The target is a putative Zn-dependent protease from Actinomycetes, possibly a single domain of it.

Target sequence: MDTLLLEFERGRMYFEAKDYIGAARVLAEVVEAAPEQTGARLLLARAYYHSAQLRRAEAELRRVLERDPADTYACLLLGRTLQRQNRHREAQPYLRMHAAMTGAPESYGSSGSSGASGSSGASGDAAPA

Starting antibody Fv, numbered sequentially along each chain: VH: QVQLQESGPGLVKPSETLSLTCTVSGFSISYQYWHWVRQAPGKGLEWLGVIVPKGKTNYNTPFTSRLTISVDTSKNQFSLKLSSVTAADTAVYYCARIRFIKGLHWGQGTLVTVSS VL: EIVLTQSPDFQSVTPKEKVTITCRASQSVVKYFHWYQQKPDQSPKLLIKHATTLVSGIPSRFSGSGSGTDFTLTINSLEAEDAATYYCQQFYKVSLTFGQGTKLEIK

This is the structural model for those sequences.
């Protein structure tokens, strides 16, 4: 049995049990040992996102996009991560990119203000599964 | 912090079953990889086996017929049974947890002597 | 089974000299590989993790190199307290294996 694969599966077990802090702890070690494994990095970003570690989620998603600027899922999740931080202007390019690549409508916080303030009382917006 | 403590009889008679328990404190035993390693006096380290999440085991080939590793989640413990022991099974027995980045986290070790 | 073969089995060394211990794996373990030091009556102590990374608190005279199948532990200027047995270990598979050990003694 490959230890790296089993550690990834262990991180996924925590994630499926909704222990997102535990999942992030395991998956961070997997990503450190195999930084080229985009699947592990994306699952780590999802674990950070769901445990409200939004700056950490953002950092991992930017690393995914450095390798593959056309990763449609990373664009969506980064856009959503920035929205949860009320950084709506910064989220726009990523959400527009995702919409352009997939044909999907752009995912803005509809209750958020447009313009300079960027603050928002956005309703709960979960990352795609 | 996480602590691993081996316990069990220090003396076992030949042909009997060696039985050890590792008690884990500081976090849940669930979703972990639990190993047993031994070291005979003056010899090297020998991996015995592992129990992985969901209870599957993988034993070192020479031990497959004699070794049982099990988990009791209600007591936060895992255990080793080695049947039909001989003097060659005299060793310090360690329980251990794999830490993917930080190496094995070893228990303190317990000497088991096989003698009449 | 991944077999780890260390060399030498034993070495008697003068203080301040450079010591090199090698470990060869029967198949690639990438960098999922550790070096341990063990002194009499003690549990093994991690020295080098992931083939090349020095563990916090370990003196800088220790270093590790290699990946794949060939790995080296180096002690650049041996101290008396470095007399111990050294083991390599792979964790590429959950069926862990150890090298047979290298005993260092001080002349």
């Amino acid at each position: 049995m490959d230890t790296l694969l089993l550690e990834f599966e262990r991180g996924r077990m925590y994630f499926e049990a909704k222990d997102y802090i535990g999942a992030a702890r395991v998956l961070a070690e997997v990503v450190e040992a195999a930084p080229e494994q985009t699947g592990a990095r994306l699952l780590l970003a999802r674990a950070y996102y769901h445990s409200a570690q939004l700056r950490r989620a953002e950092a991992e998603l930017r690393r995914v996009l450095e390798r593959d600027p056309a990763d449609t899922y990373a664009c969506l999740l980064l856009g959503r991560t920035l929205q949860r931080q009320n950084r709506h202007r910064e989220a726009q390019p990523y959400l527009r990119m995702h919409a352009a690549m997939t044909g999907a409508p752009e995912s803005y916080g509809s209750s958020g203000s447009s313009g300079a303030s960027g603050s928002s009382g956005a309703s709960g917006d979960a990352a795609p599964a | 912090q996480v602590q691993l403590q081996e316990s069990g009889p220090g003396l076992v008679k030949p042909s009997e079953t060696l039985s050890l328990t590792c008690t884990v404190s500081g976090f849940s035993i669930s979703y972990q990889y639990w190993h047993w390693v031994r070291q005979a006096p003056g010899k090297g380290l020998e991996w015995l086996g592992v129990i992985v999440p969901k209870g599957k085991t993988n034993y070192n080939t020479p031990f497959t017929s004699r070794l049982t590793i099990s988990v009791d989640t209600s007591k936060n413990q895992f255990s080793l049974k080695l049947s039909s022991v001989t003097a060659a099974d005299t060793a310090v027995y360690y329980c251990a947890r794999i830490r993917f980045i930080k190496g094995l986290h070893w228990g303190q070790g317990t000497l088991v002597t096989v003698s009449s | 089974e991944i077999v780890l073969t260390q060399s030498p089995d034993f070495q008697s060394v003068t203080p301040k000299e450079k010591v090199t211990i090698t470990c060869r794996a029967s198949q690639s373990v990438v960098k999922y590989f550790h070096w341990y030091q063990q002194k009499p009556d003690q549990s093994p102590k991690l020295l080098i993790k992931h083939a090349t990374t020095l563990v916090s608190g370990i003196p800088s005279r220790f270093s590790g190199s290699g990946s794949g199948t060939d790995f080296t532990l180096t002690i650049n200027s041996l101290e008396a307290e470095d007399a111990a047995t050294y083991y390599c270990q792979q964790f590429y598979k959950v069926s862990l294996t150890f090298g047979q050990g290298t005993k260092l003694e001080i002349k």

All structures and binding outcomes here are computed predictions, and none has been measured experimentally.

## Mutant 1

The first edits are heavy-chain F100→Q/I101→N, in CDR-H3. F100 rests against target T3, L4, E7, E29 and A33, and I101 against E29 and E32. Compared with the starting design, this mutant is predicted to be the weaker binder.

Neither new residue can be placed with confidence. Losing nonpolar packing is a plausible cause, though the edits cannot be separated. The start remains the working design.

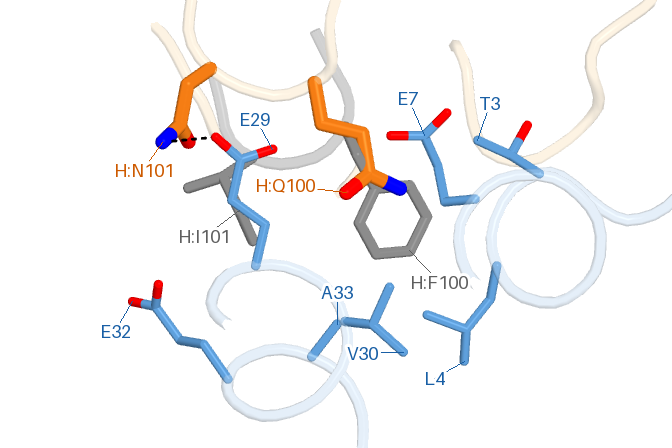
Heavy-chain F100→Q/I101→N near target T3, L4, E7, E29, E32 and A33, with old side chains gray, new ones orange and target residues blue. Only one of the repeated predictions is pictured each time, with dashes for its possible hydrogen bonds; the discussion ignores those that don't recur across predictions.

## Mutant 2

Light-chain Y92→K changes a CDR-L3 residue whose backbone hydrogen-bonds to target T3. The substitution greatly enhances predicted affinity and enters the working design.

Lysine keeps the backbone bonds and adds a salt bridge to target D2. Elsewhere, heavy-chain K102 pairs with target E29, and light-chain Y32 bonds to the backbone of target A33. In this background, the gain probably reflects these contacts acting together.

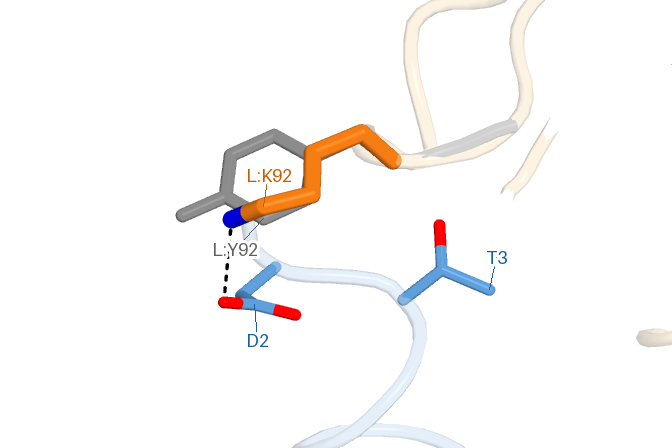
Light-chain Y92→K beside target D2 and T3.

## Mutant 3

Light-chain K93→L alters the next residue, also bonded to target T3 through its backbone. Predicted affinity declines, so the edit is dropped.

Leucine preserves that bond, leaving no local explanation. The cost may be indirect, since heavy-chain I101 loses contact with target E32, and heavy-chain K102 with target E29.

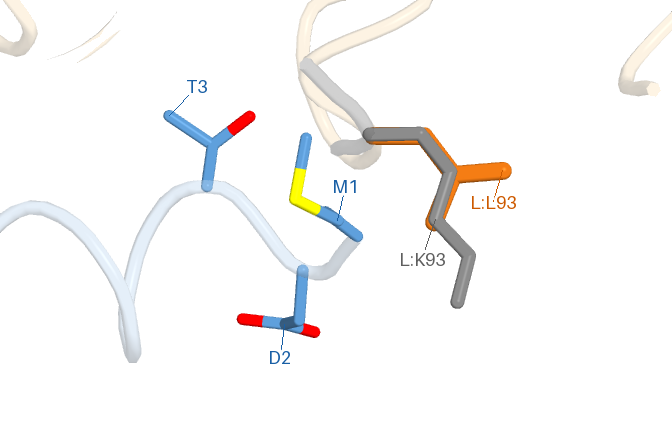
Light-chain K93→L beside target M1, D2 and T3.

## Mutant 4

Heavy-chain N58→Y/I98→L is built from the working design. N58, in CDR-H2, only grazes target M1, as I98, in CDR-H3, does target T3. The mutant is the stronger predicted binder, and both edits are kept.

Y58 now lies against M1, while L98 stays marginal. Heavy-chain Y33 gains a hydrogen bond to target E7, and light-chain K93 a salt bridge to target D2. An aromatic ring suits methionine and may explain the gain, but neither edit is tested alone.

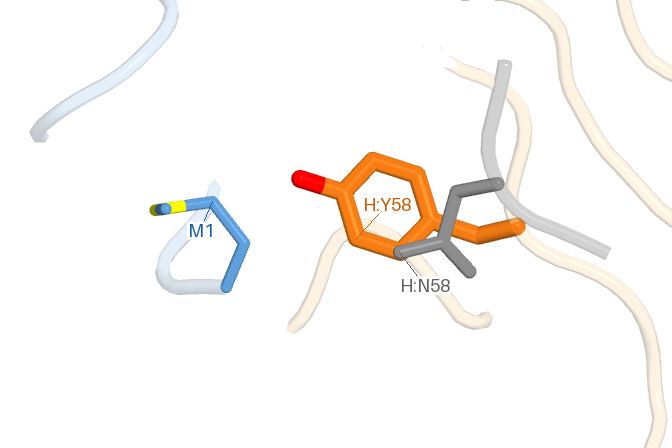
Heavy-chain N58→Y beside target M1.

## Mutant 5

Heavy-chain Y31→G is paired with light-chain K93→N. Y31, in CDR-H1, covers target M13 and Y14 and bonds to R10 through its backbone, while K93 pairs with target D2. The substitutions reduce predicted affinity and are dropped.

Glycine keeps only the backbone bond, and asparagine trades D2 for target M1. Heavy-chain Q32 and K102 also lose their respective links to target Y14 and E29. These losses may add up.

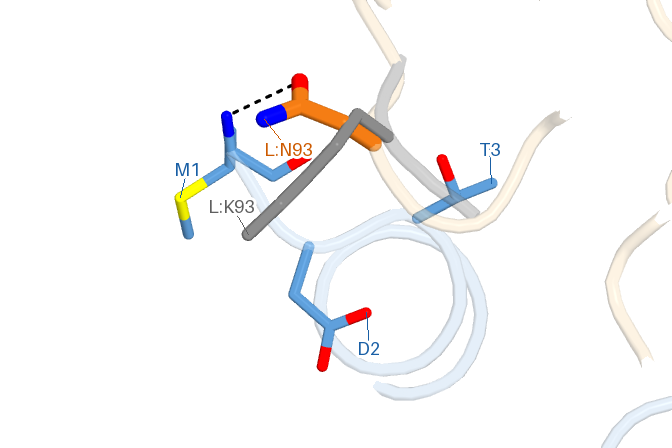
Light-chain K93→N beside target M1, D2 and T3.

## Mutant 6

Light-chain K93→D reverses the charge facing target D2. Predicted affinity holds steady, and the working design keeps lysine.

Aspartate gives up the salt bridge but contacts target M1, bonds to its backbone and retains the bond to T3. Either the new contacts compensate, or this salt bridge contributes little.

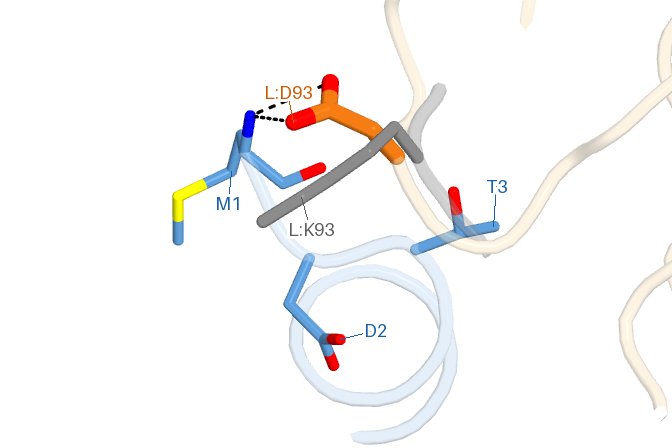
Light-chain K93→D beside target M1, D2 and T3.

## Mutant 7

Heavy-chain P53→D/K102→H replaces a CDR-H2 proline lying against target R10 and M13 and a CDR-H3 lysine paired with target E29. The mutant is predicted to bind more weakly than the working design and is set aside.

D53 forms a salt bridge with R10 and a hydrogen bond to target Y14, but H102 hardly reaches E29. Heavy-chain positions 31 and 53 both lose M13. The new polar contacts apparently fail to repay these losses.

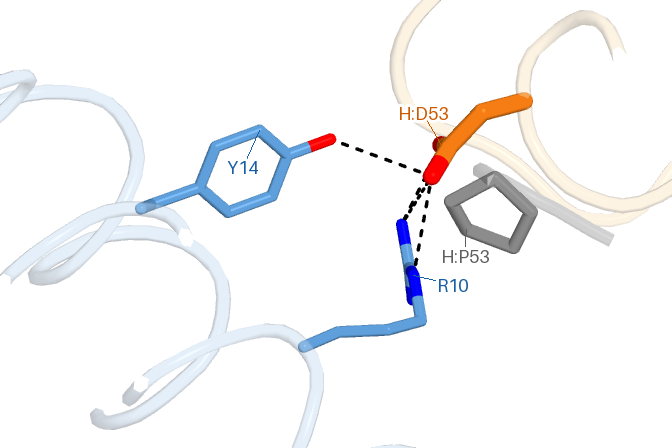
Heavy-chain P53→D near target R10 and Y14, with the old binder superimposed on the new pose.

## Mutant 8

Heavy-chain V52→G accompanies light-chain V94→L. V52, in CDR-H2, brushes target L6; V94, in CDR-L3, packs against L6 and makes backbone bonds to target M1 and T3. The substitutions reduce computed affinity, so both valines stay.

L94 keeps the same contacts, while G52 has no stable one. Heavy-chain Y33 loses its hydrogen bonds to target L6 and E7. Perhaps V52 helps position Y33, though the larger leucine could also shift the fit.

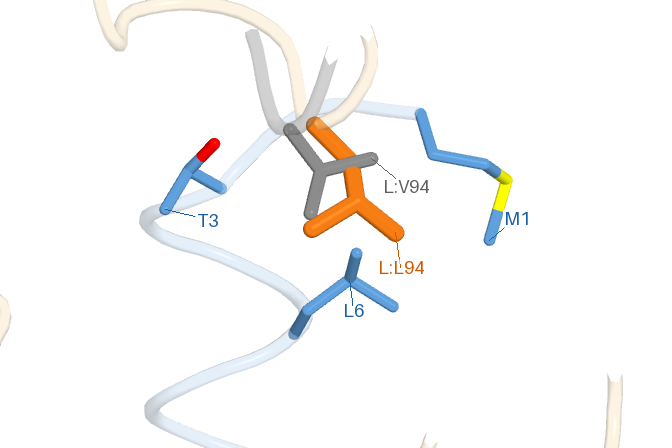
Light-chain V94→L beside target M1, T3 and L6.

## Mutant 9

Heavy-chain I101→R is combined with light-chain F91→Y. I101 touches target E29 and E32, while the backbone of F91, in CDR-L3, bonds to target T3. Predicted affinity improves, and both edits join the working design.

Arginine keeps the packing, reaches target A33 and takes over the E29 salt bridge from heavy-chain K102. Y91 adds packing against T3. A long, positive side chain plausibly suits this acidic helix, although either edit could supply the gain.

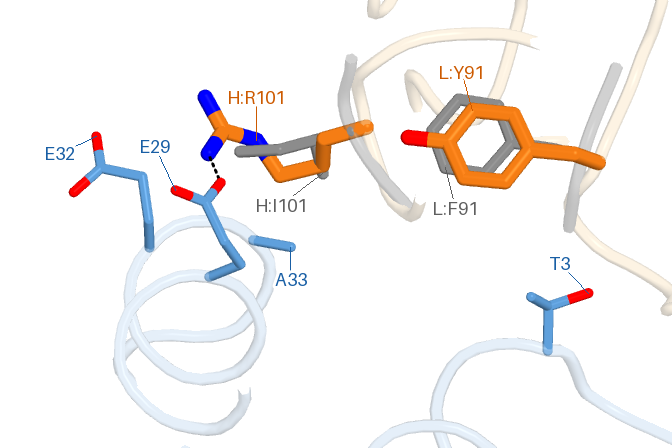
Heavy-chain I101→R and light-chain F91→Y with target T3, E29, E32 and A33.

## Mutant 10

Heavy-chain Y31→G and light-chain K93→N are now made in the updated working design. Y31 still covers target M13 and Y14, and K93 still pairs with target D2. Predicted binding is neither stronger nor weaker, and neither edit is kept.

Glycine again loses the packing, and asparagine bonds to the backbone of target M1. The contrast with mutant 5 suggests that the intervening edits make these losses easier to absorb.

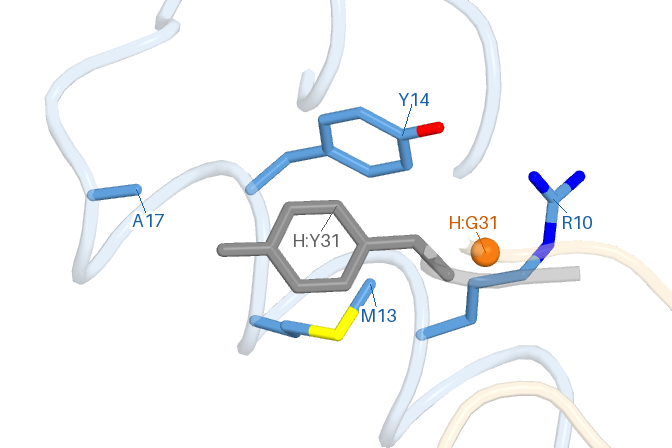
Heavy-chain Y31→G near target R10, M13 and Y14.

## Mutant 11

Heavy-chain Y31→P/Y58→R removes two rings, the first against target M13 and Y14, the second against target M1. The substitutions are neutral for predicted affinity and are not adopted.

Proline packs against target R10, M13 and Y14, and arginine still touches M1. Their hydrocarbon portions seem able to stand in for the aromatic rings.

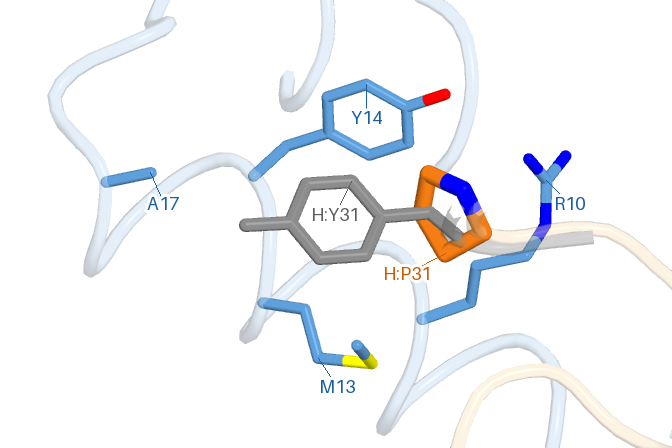
Heavy-chain Y31→P near target R10, M13 and Y14.

## Mutant 12

Heavy-chain K54→N comes with light-chain K92→Y. K54, in CDR-H2, touches target M13, and K92 pairs with target D2. Modelled affinity holds steady, and the working design keeps both lysines.

N54 scarcely reaches M13, and Y92 loses the salt bridge but keeps its backbone bond to target T3. Undoing the edit of mutant 2 may now cost little because light-chain K93 also pairs with D2.

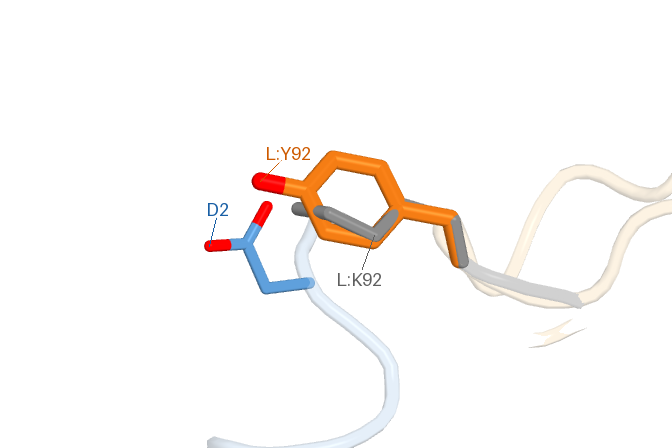
Light-chain K92→Y beside target D2.

## Mutant 13

Heavy-chain F100→H and light-chain K93→W are introduced together. F100 spans target T3, L4, E7, E29 and A33, while K93 engages target D2 and T3. The mutant is predicted to be a far weaker binder and is discarded.

Histidine touches only E7, and heavy-chain R101 loses its salt bridge to E29. Tryptophan lies against target M1 and D2 without lysine's polar bonds. The smaller, more polar ring at position 100 is a likely cause, though tryptophan may contribute.

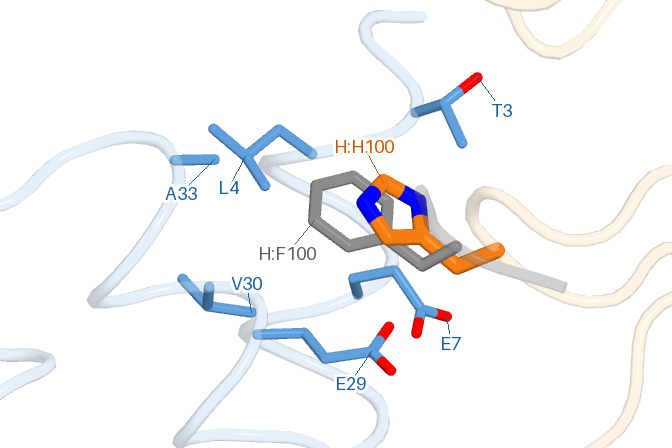
Heavy-chain F100→H among target T3, L4, E7, E29 and A33.

## Mutant 14

Heavy-chain Y31→F is paired with light-chain Y32→R. Y31 covers target M13 and Y14, while Y32, in CDR-L1, rests on target A33. The substitutions reduce predicted affinity and are dropped.

Phenylalanine reproduces the contacts of Y31. Arginine leaves A33 for target D2 and L4, while light-chain K93 loses its bonds to target D2 and T3. Arginine may disturb CDR-L3 by competing for D2, but its effect is not isolated.

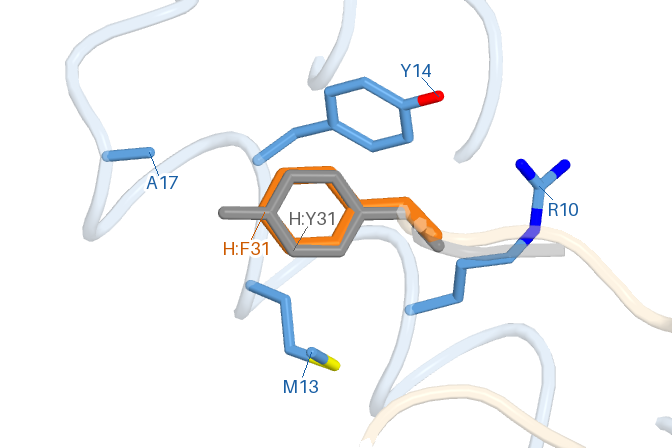
Heavy-chain Y31→F near target R10, M13 and Y14.

## Mutant 15

Heavy-chain F100→M alone replaces the ring lying among target T3, L4, E7, E29 and A33. Predicted affinity declines sharply, so phenylalanine stays.

Methionine misses T3 and A33, and light-chain Y91 also stops packing against T3. Being hydrophobic seems insufficient here, and the site probably needs a broad, rigid, nonpolar ring.

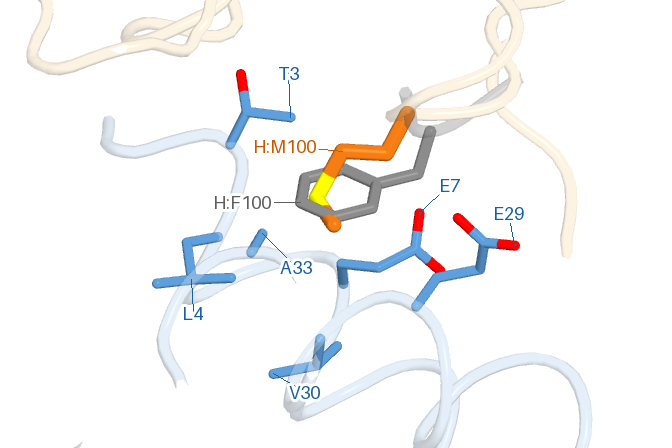
Heavy-chain F100→M among target T3, L4, E7, E29 and A33.

## Mutant 16

Heavy-chain Y31→V/K54→V changes two residues that touch target M13, with Y31 also covering target Y14. Predicted binding is neither stronger nor weaker, and the working design is unchanged.

Both valines reach M13, and V31 also packs against target R10 and Y14. This patch appears to accept several side-chain shapes.

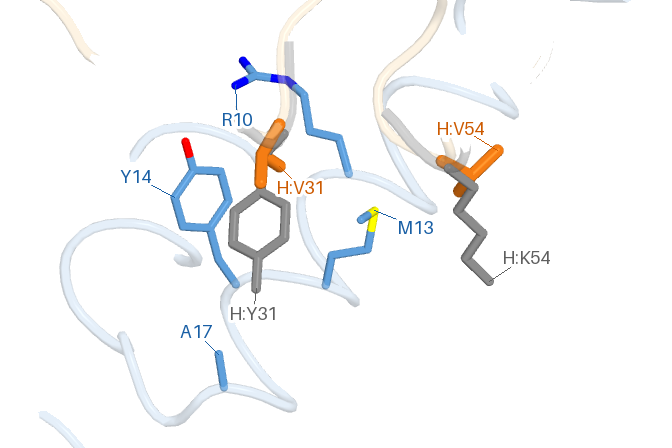
Heavy-chain Y31→V/K54→V near target R10, M13 and Y14.

## What the target wants

The best design is mutant 9, carrying heavy-chain N58→Y/I98→L/I101→R and light-chain F91→Y/Y92→K. Its interface is confidently modelled, and it is predicted to bind far more strongly than the start.

Final sequence: VH: QVQLQESGPGLVKPSETLSLTCTVSGFSISYQYWHWVRQAPGKGLEWLGVIVPKGKTYYNTPFTSRLTISVDTSKNQFSLKLSSVTAADTAVYYCARLRFRKGLHWGQGTLVTVSS VL: EIVLTQSPDFQSVTPKEKVTITCRASQSVVKYFHWYQQKPDQSPKLLIKHATTLVSGIPSRFSGSGSGTDFTLTINSLEAEDAATYYCQQYKKVSLTFGQGTKLEIK

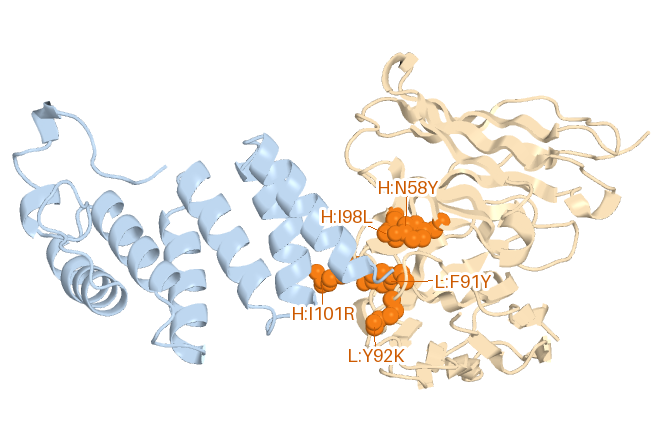
The final complex, with the target pale blue, the binder pale orange and side chains that differ from the start as orange spheres.

The predictions most clearly favor phenylalanine at heavy-chain 100, bridging the target's helical stretches around L4 and E29. They also favor arginine at heavy-chain 101, facing target E29, together with tyrosine at light-chain 91. Light-chain residues 91 to 94 hold target M1 and T3 through backbone hydrogen bonds, and a nearby lysine suits target D2, although neither light-chain K92 nor K93 appears indispensable once both reach it.

Heavy-chain Y33 bonds to target L6 and E7 but is never varied. Heavy-chain 58 seems to need enough length to reach target M1, while heavy-chain 31 and 54 tolerate a range of side chains.

The predictions argue against replacing heavy-chain F100 with flexible or polar residues, and against leucine at light-chain 93. On the weaker evidence of paired edits, they also disfavor glycine at heavy-chain 52 and salt bridges gained at the expense of existing contacts, as with heavy-chain D53 or light-chain R32.